The target is translation initiation factor IF-1 from Silvanigrellales.

Target sequence: MSREDLLSVEGTVTNVFAGGKYSVSLKTGQTISAKISGRMRKFQISVIIGDKVTVGLSPYDVSHGLIISREKLSARGR

Starting nanobody (VHH), numbered sequentially along the chain: QVQLQESGGGLVQPGGSLRLSCAASGFVSDIASIRWYRQAPGEEREFVAFIIPRLDLINYADSVKGRFTISRDNGKNTLYLQMNSLKPEDTAVYFCVAFLRSRTKSWGQGTQVTVSS

Here is the predicted structure of the unmutated complex.
């Protein structure tokens, strides 16, 4: 199942660029390039510098990520 | 065009340790990520851990976190899985799997780990 193959990694948004591109810093100190997922865009979920995010990576191509969720700092979960 | 060979399995007592090896050969520059799986008799294959070498990123399944550690030997194209504090439920055939930039997978043949008194 290809779902089992998806790599989910956590990071923090460090830069926002034109065209919906983001830099995400991982726990390792490495930075990856990512875009907002179509689902997040459809529901008008945006991210800003400092947001904690989950990035989906293809195990076959780890050069580009897709931000699939944003962790809210609020305990309310919204 | 990538071949993987696991080794290091065996029989150990509960609380014991083993170090598994996953040696890669062939077109190893095509490897994007490597994942360890395990499969017990009659069970579905279970994720254990992955590494993304380019990002130096390692992640573990909750069931093994804190007990298992991935490391690698630069220059030998070999990935290690150090398994400590082994439990009977860790008994399984362990596989390493390379995910290739060519969009294919390469599986090792597996190595048996048995944890029993």
């Amino acid at each position: 199942m290809s779902r089992e193959d998806l790599l989910s990694v956590e990071g923090t948004v460090t830069n926002v660029f034109a065209g919906g591109k983001y830099s995400v810093s991982l726990k390792t100190g490495q930075t990856i390039s990512a875009k907002i997922s179509g689902r997040m865009r459809k529901f008008q979920i945006s991210v800003i510098i400092g947001d904690k995010v989950t990035v989906g990576l293809s195990p076959y191509d780890v050069s580009h990520g897709l931000i699939i969720s944003r962790e809210k700092l609020s305990a309310r979960g919204r | 065009q990538v071949q993987l060979q696991e080794s290091g399995g065996g029989l150990v007592q509960p609380g014991g340790s083993l170090r598994l090896s996953c040696a890669a050969s062939g077109f190893v520059s095509d490897i994007a990520s490597i994942r360890w799986y395990r499969q017990a008799p009659g069970e579905e294959r279970e994720f254990v851990a992955f590494i993304i070498p380019r990002l130096d990123l390692i992640n573990y399944a909750d069931s093994v976190k804190g007990r298992f550690t991935i490391s690698r030997d630069n220059g030998k194209n070999t990935l290690y899985l150090q398994m400590n504090s082994l439990k009977p439920e860790d008994t399984a055939v362990y596989f390493c799997v390379a995910f290739l930039r060519s969009r294919t997978k390469s599986w090792g043949q597996g190595t048996q780990v048995t944890v029993s008194s």

None of these binders has been made or assayed, so all structures and effects on binding are computed predictions.

## Step 1: Ser33 in CDR1

Replacing the binder's serine 33 with tyrosine is expected to reduce affinity sharply. Ser33 hydrogen-bonds to the backbone of target Pro59, and with tyrosine there the complex cannot be modelled reliably. A bulky ring probably does not fit where a small hydroxyl approaches the main chain. The starting design remains the incumbent, the best design so far.

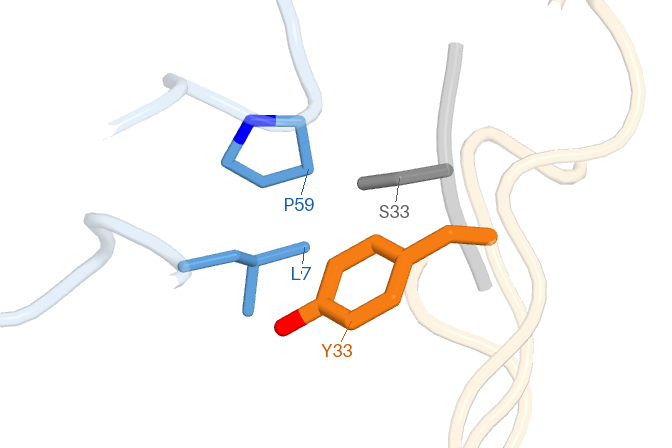
Serine 33 to tyrosine, with the old side chain in gray, the new one in orange and target Leu7 and Pro59 in blue. Dashes in these pictures mark polar contacts in a single prediction; the description keeps to bonds found in a majority of the models.

## Step 2: Phe99 in CDR3

Changing phenylalanine 99 to valine is expected to reduce affinity greatly, and the incumbent stays. The binder's ring rests against target Asp5, Pro59 and Tyr60. The variant has no dependable binding geometry, but a short, branched side chain is unlikely to cover the same surface.

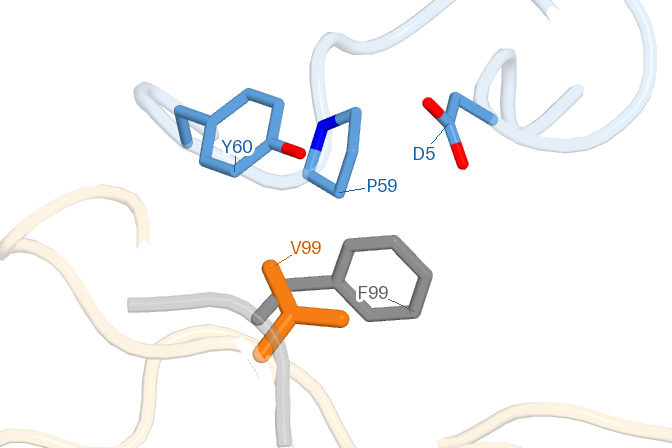
Phenylalanine 99 to valine, beside target Asp5, Pro59 and Tyr60.

## Step 3: Leu57 in CDR2

Reduced affinity is expected from leucine 57 to proline, so it is dropped. The binder's leucine lies against target Val9, whereas proline only grazes target Val9 and Thr28. The likely cost is lost hydrophobic contact, although proline may also constrain the backbone.

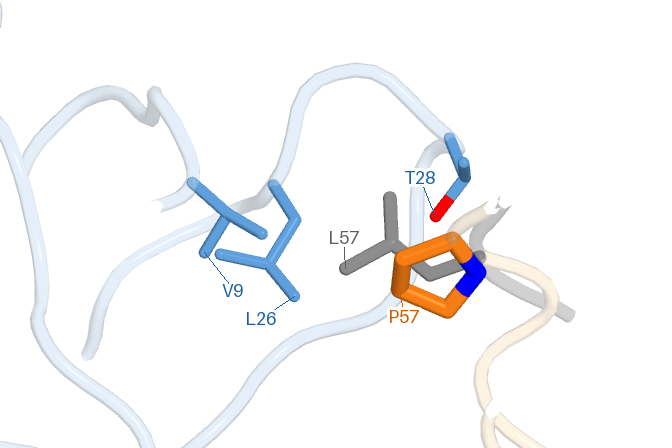
Leucine 57 to proline, with target Val9, Leu26 and Thr28.

## Step 4: Phe99 in CDR3

With phenylalanine 99 to isoleucine, predicted affinity falls far below the incumbent's. No trustworthy model shows what becomes of the contacts with target Asp5, Pro59 and Tyr60. Taken with valine, this suggests that hydrophobicity alone cannot substitute for the flat ring. Phe99 is kept.

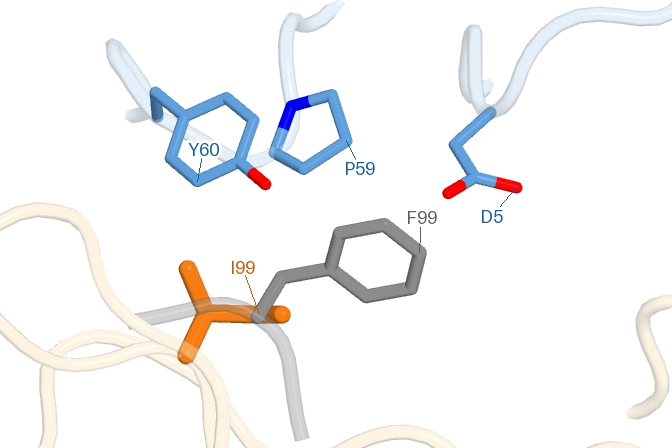
Phenylalanine 99 to isoleucine, near target Asp5, Pro59 and Tyr60.

## Step 5: Ala32 in CDR1

The replacement alanine 32 to glycine is expected to reduce affinity and is not adopted. The binder's methyl group touches target Tyr60, while the glycine variant cannot be placed on the target with any certainty. Removing that contact and loosening the loop could both contribute.

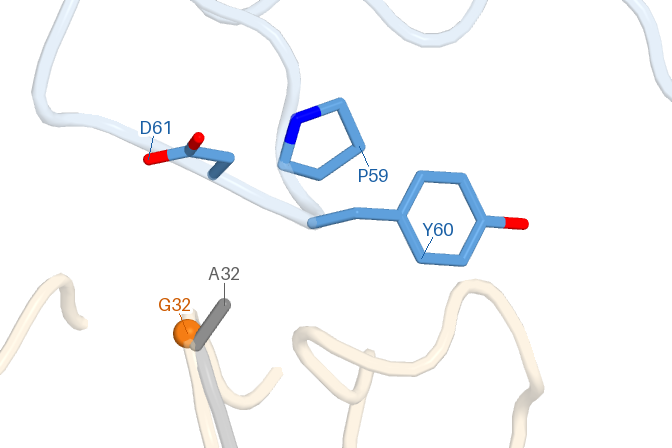
Alanine 32 to glycine, alongside target Pro59, Tyr60 and Asp61.

## Step 6: Thr104 in CDR3

Changing threonine 104 to methionine is expected to leave affinity about the same, so the incumbent holds. Both side chains merely brush target Tyr60, and methionine's extra length finds no new partner.

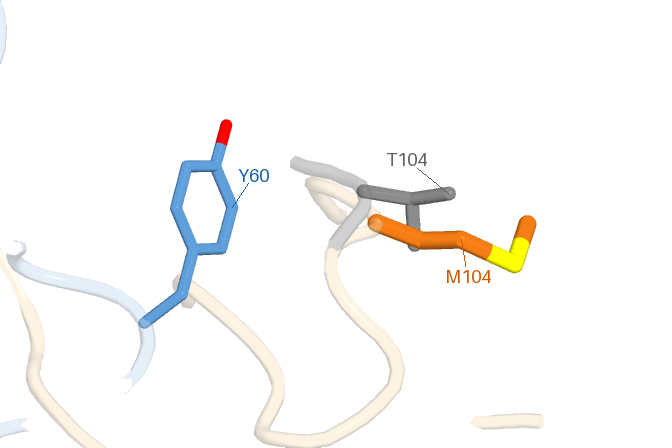
Threonine 104 to methionine, next to target Tyr60.

## Step 7: Leu55 in CDR2

The replacement leucine 55 to tyrosine is expected to enhance affinity. Leucine sits against target Leu26 and Ile32, with a hydrogen bond from its backbone to target Thr28. Tyrosine lacks that bond here, but keeps the packing, extends it to target Gln30 and Val62, and hydrogen-bonds to the Val62 backbone.

Elsewhere, binder Arg54 gains a hydrogen bond to target Ser63, and binder Phe99 loses contact with target Asp5. The broader contact may explain the gain in this particular background. The Tyr55 design becomes the incumbent.

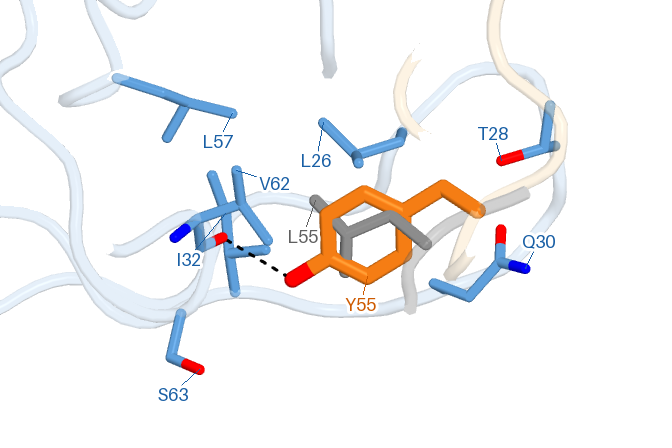
Leucine 55 to tyrosine, among target residues including Leu26, Thr28, Gln30, Ile32 and Val62.

## Step 8: Ala32 in CDR1

Enhanced affinity is expected from alanine 32 to valine. Alanine reaches only target Tyr60, whereas valine also meets target Pro59 and Val62, so its added methyl groups appear to fill space along a nonpolar face of this loop. The backbone of binder Tyr55 also gains a hydrogen bond to target Gln30. Val32 joins Tyr55 in the incumbent.

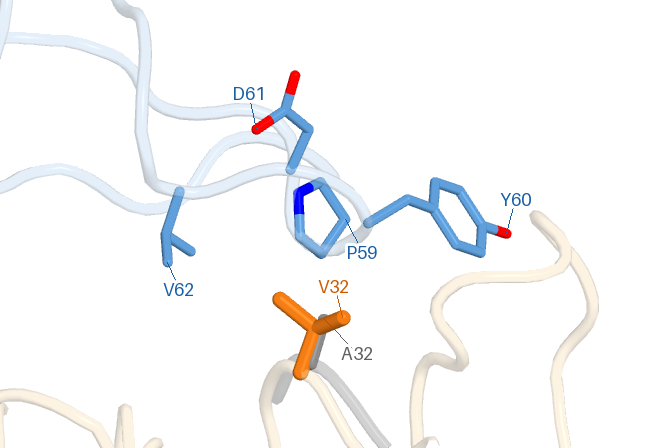
Alanine 32 to valine, with target Pro59, Tyr60, Asp61 and Val62.

## Step 9: Phe50 in CDR2

Changing phenylalanine 50 to leucine is expected to reduce affinity severely. The ring spans Leu7 and Val9 on a target strand, but leucine reaches only Leu7. Binder Arg35 also loses its hydrogen bond to the backbone of target Glu4. This hydrophobic patch seems to need a broad side chain, and Phe50 stays.

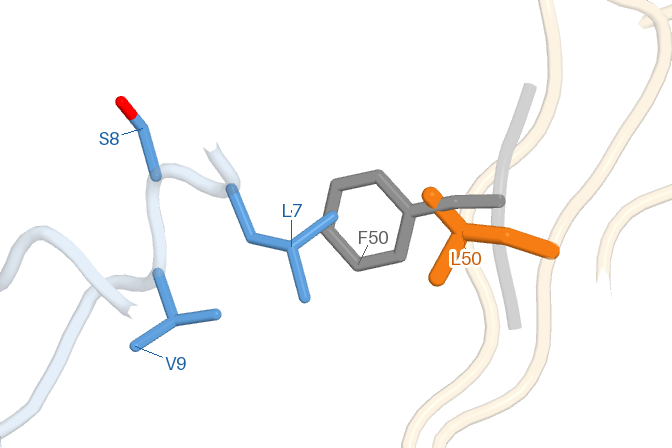
Phenylalanine 50 to leucine, beside target Leu7, Ser8 and Val9.

## Step 10: Phe99 in CDR3

The replacement phenylalanine 99 to aspartate is expected to reduce affinity and is set aside. In the incumbent the ring contacts target Pro59 and Tyr60, and aspartate retains only Pro59. Binder Val32 loses target Val62, while binder Ser33 and Arg54 lose their hydrogen bonds to the target.

New contacts from binder Arg35, Leu57 and Asn59 to target Leu7, Gln30 and Val9, respectively, apparently do not compensate. The contacts do not explain why the drop is milder than with valine or isoleucine, which are judged against an earlier incumbent.

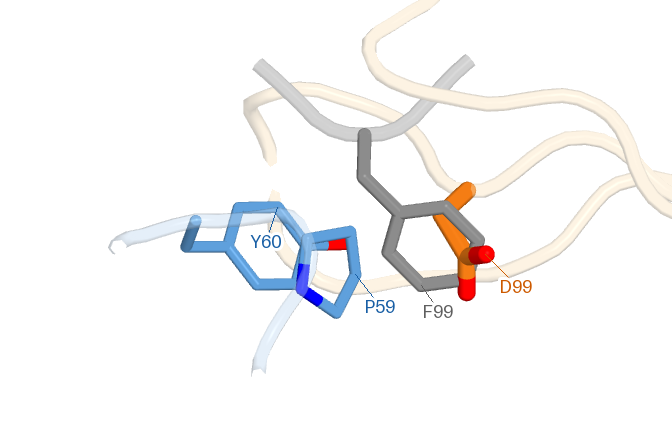
Phenylalanine 99 to aspartate, near target Pro59 and Tyr60.

## Step 11: Val32 in CDR1

For valine 32 to asparagine, a large reduction in affinity is expected. Asparagine still touches target Tyr60 and hydrogen-bonds to its backbone, but gives up target Pro59 and Val62. Hydrogen bonds from binder Arg35 to target Glu4 and from binder Arg54 to target Ser63 also disappear. A polar amide seems a poor exchange for nonpolar packing here, so Val32 remains.

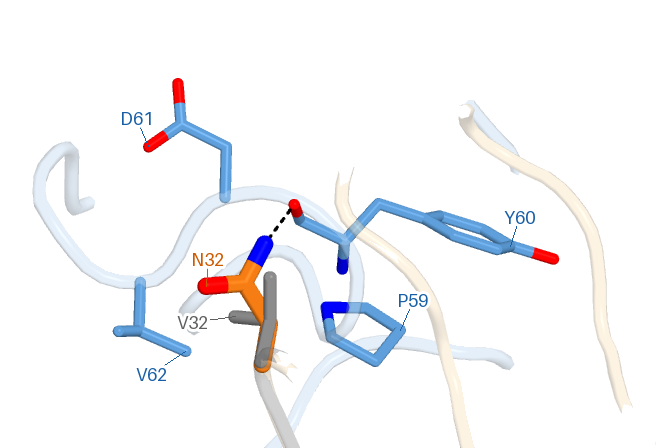
Valine 32 to asparagine, with target Pro59, Tyr60, Asp61 and Val62.

## Step 12: Leu57 in CDR2

Changing leucine 57 to tyrosine is expected to enhance affinity. The incumbent's leucine contacts target Val9, Leu26 and Thr28. Tyrosine keeps Val9, trades the others for target Lys27, and hydrogen-bonds to the backbone of target Glu10.

A ring that both packs and reaches the strand's main chain plausibly outweighs the hydrogen bonds lost between binder Tyr55 and target Gln30 and between binder Asn59 and target Ser8. Tyr57 is carried forward with Val32 and Tyr55.

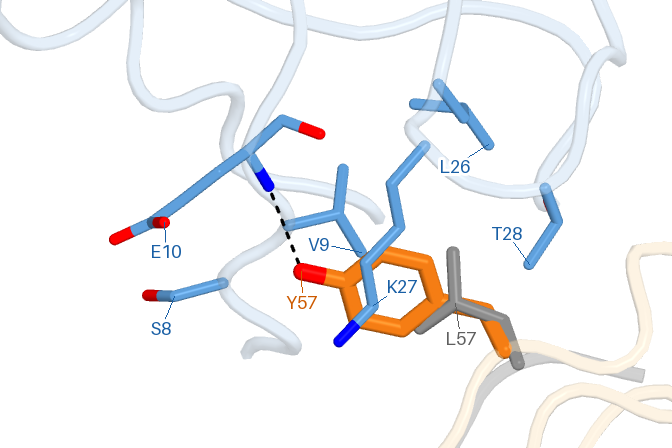
Leucine 57 to tyrosine, among target residues including Val9, Glu10, Leu26 and Lys27.

## Step 13: Arg103 in CDR3

Little change in affinity is expected from arginine 103 to methionine. Either side chain lies against target Tyr60, which suggests that the contact depends on arginine's long aliphatic portion more than on its charge. The incumbent keeps Arg103.

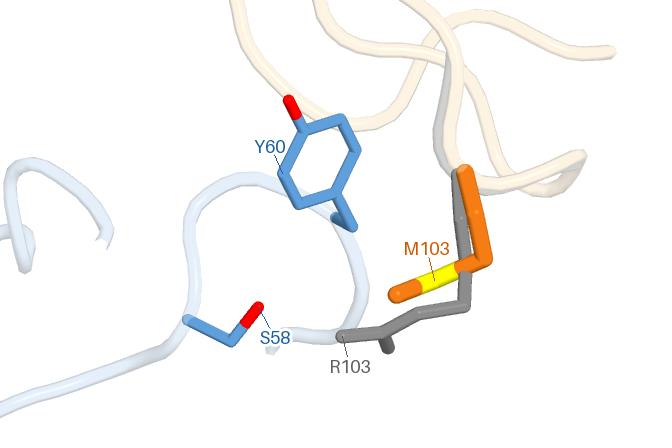
Arginine 103 to methionine, beside target Ser58 and Tyr60.

## Step 14: Thr104 in CDR3

With threonine 104 to serine, predicted affinity is essentially unchanged, and the incumbent stands. Serine skims target Tyr60 just as threonine does. Like the methionine result, this points to a peripheral binder position where size matters little.

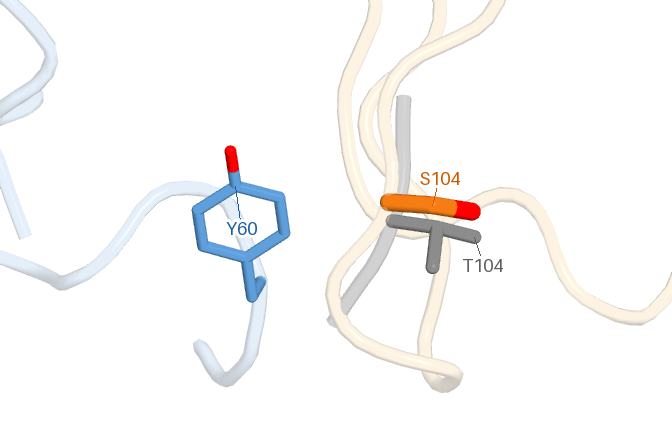
Threonine 104 to serine, next to target Tyr60.

## Step 15: Ile52 in CDR2

The replacement isoleucine 52 to threonine is expected to reduce affinity greatly. Isoleucine nestles against target Leu7 and Val62, while the smaller, more polar threonine makes no lasting contact, and the binder shifts on the target.

Binder Val32 loses target Pro59, and binder Arg35 loses its bond to target Glu4 and its packing against target Asp5. Binder Arg35, Phe47 and Tyr57 pick up target Pro59, Leu7 and Gln30, respectively. Ile52 appears to be a hydrophobic anchor that sets the binding orientation, and it is retained.

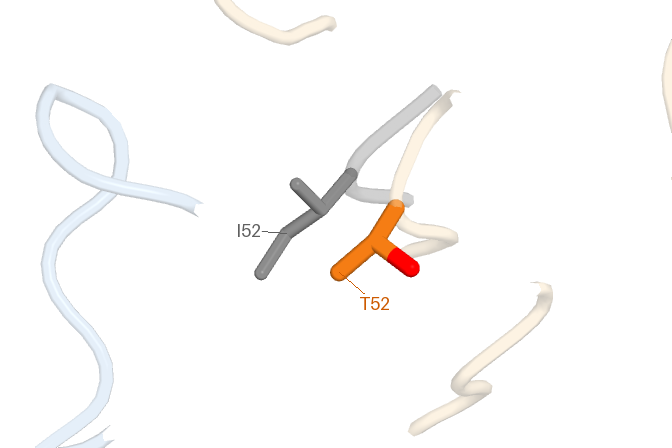
Isoleucine 52 to threonine, with the old binder overlaid on the new pose and no target residue near enough to draw.

## Step 16: Tyr55 in CDR2

Reverting tyrosine 55 to leucine is expected to leave affinity much as it is, so the incumbent keeps Tyr55. Leucine preserves the packing against target Leu26, Ile32 and Val62 and the backbone bond to target Thr28 that tyrosine now makes. It loses target Gln30 and the hydrogen bond to the Val62 backbone, but binder Arg54 bonds to that backbone instead.

This compensation may be why tyrosine's earlier advantage is no longer evident with Val32 and Tyr57 in the binder.

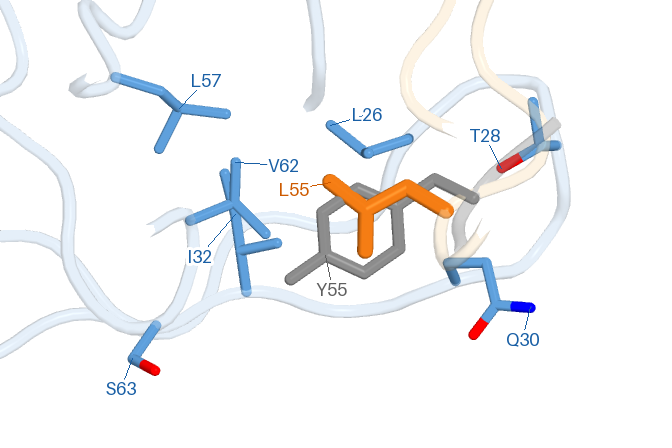
Tyrosine 55 to leucine, among target residues including Leu26, Thr28, Gln30, Ile32 and Val62.

## Step 17: Arg54 in CDR2

No appreciable change in affinity is expected from arginine 54 to lysine. Arginine hydrogen-bonds to target Ser63, whereas lysine makes only glancing contact with target Gln30, Val62 and Ser63. Binder Tyr55 regains its backbone bond to target Gln30, and binder Arg35 loses its bond to target Glu4. The Ser63 bond seems minor or readily offset, and the incumbent stays.

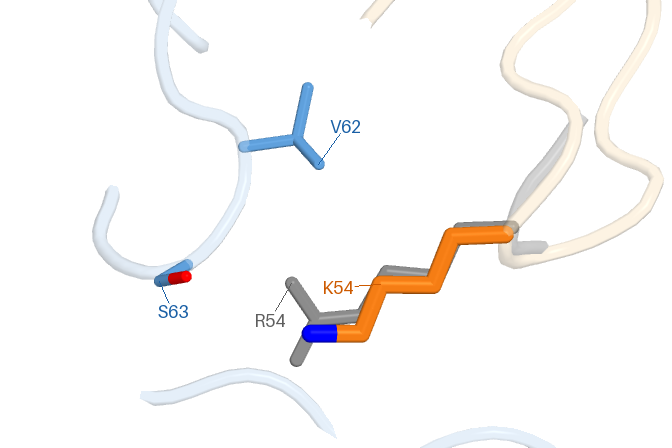
Arginine 54 to lysine, near target Val62 and Ser63.

## The resulting design

The best design overall combines alanine 32 to valine, leucine 55 to tyrosine and leucine 57 to tyrosine. Together they are expected to enhance affinity greatly over the start, with moderate confidence in the modelled interface.

Final sequence: QVQLQESGGGLVQPGGSLRLSCAASGFVSDIVSIRWYRQAPGEEREFVAFIIPRYDYINYADSVKGRFTISRDNGKNTLYLQMNSLKPEDTAVYFCVAFLRSRTKSWGQGTQVTVSS

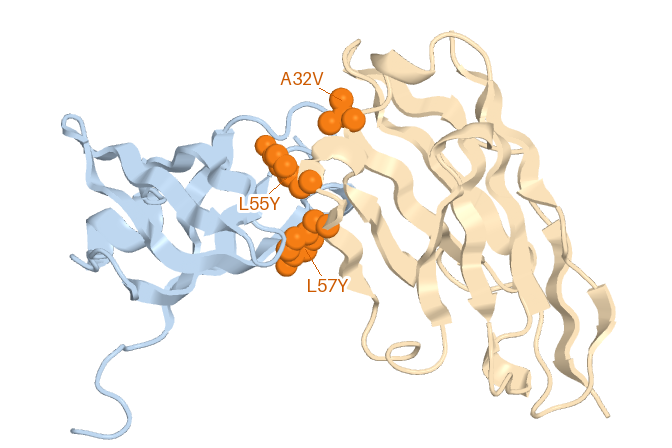
The whole final complex, with the target in pale blue, the binder in pale orange and the side chains that differ from the start as orange spheres.

## What the predictions favor

At the target's Pro59 to Val62 loop, the predictions favor a compact nonpolar valine at binder position 32, a small serine at 33 and a phenylalanine ring at 99. Along the target strand, binder Phe50 covers Leu7 and Val9, and binder Ile52 bridges Leu7 to the loop. Tyrosine is preferred at 57, where it combines packing with a hydrogen bond to the target backbone. Position 55 accepts tyrosine or leucine against target Leu26 and Ile32 in the final background.

Binder Arg35 and Lys105 form salt bridges with target Asp5, though no step tests their importance. Binder positions 54, 103 and 104 tolerate the replacements tried, without predicted benefit.

The predictions argue against shrinking the binder's rings at 50 and 99, placing polar side chains at 32 or 52, adding tyrosine's bulk at 33, and using glycine at 32 or proline at 57.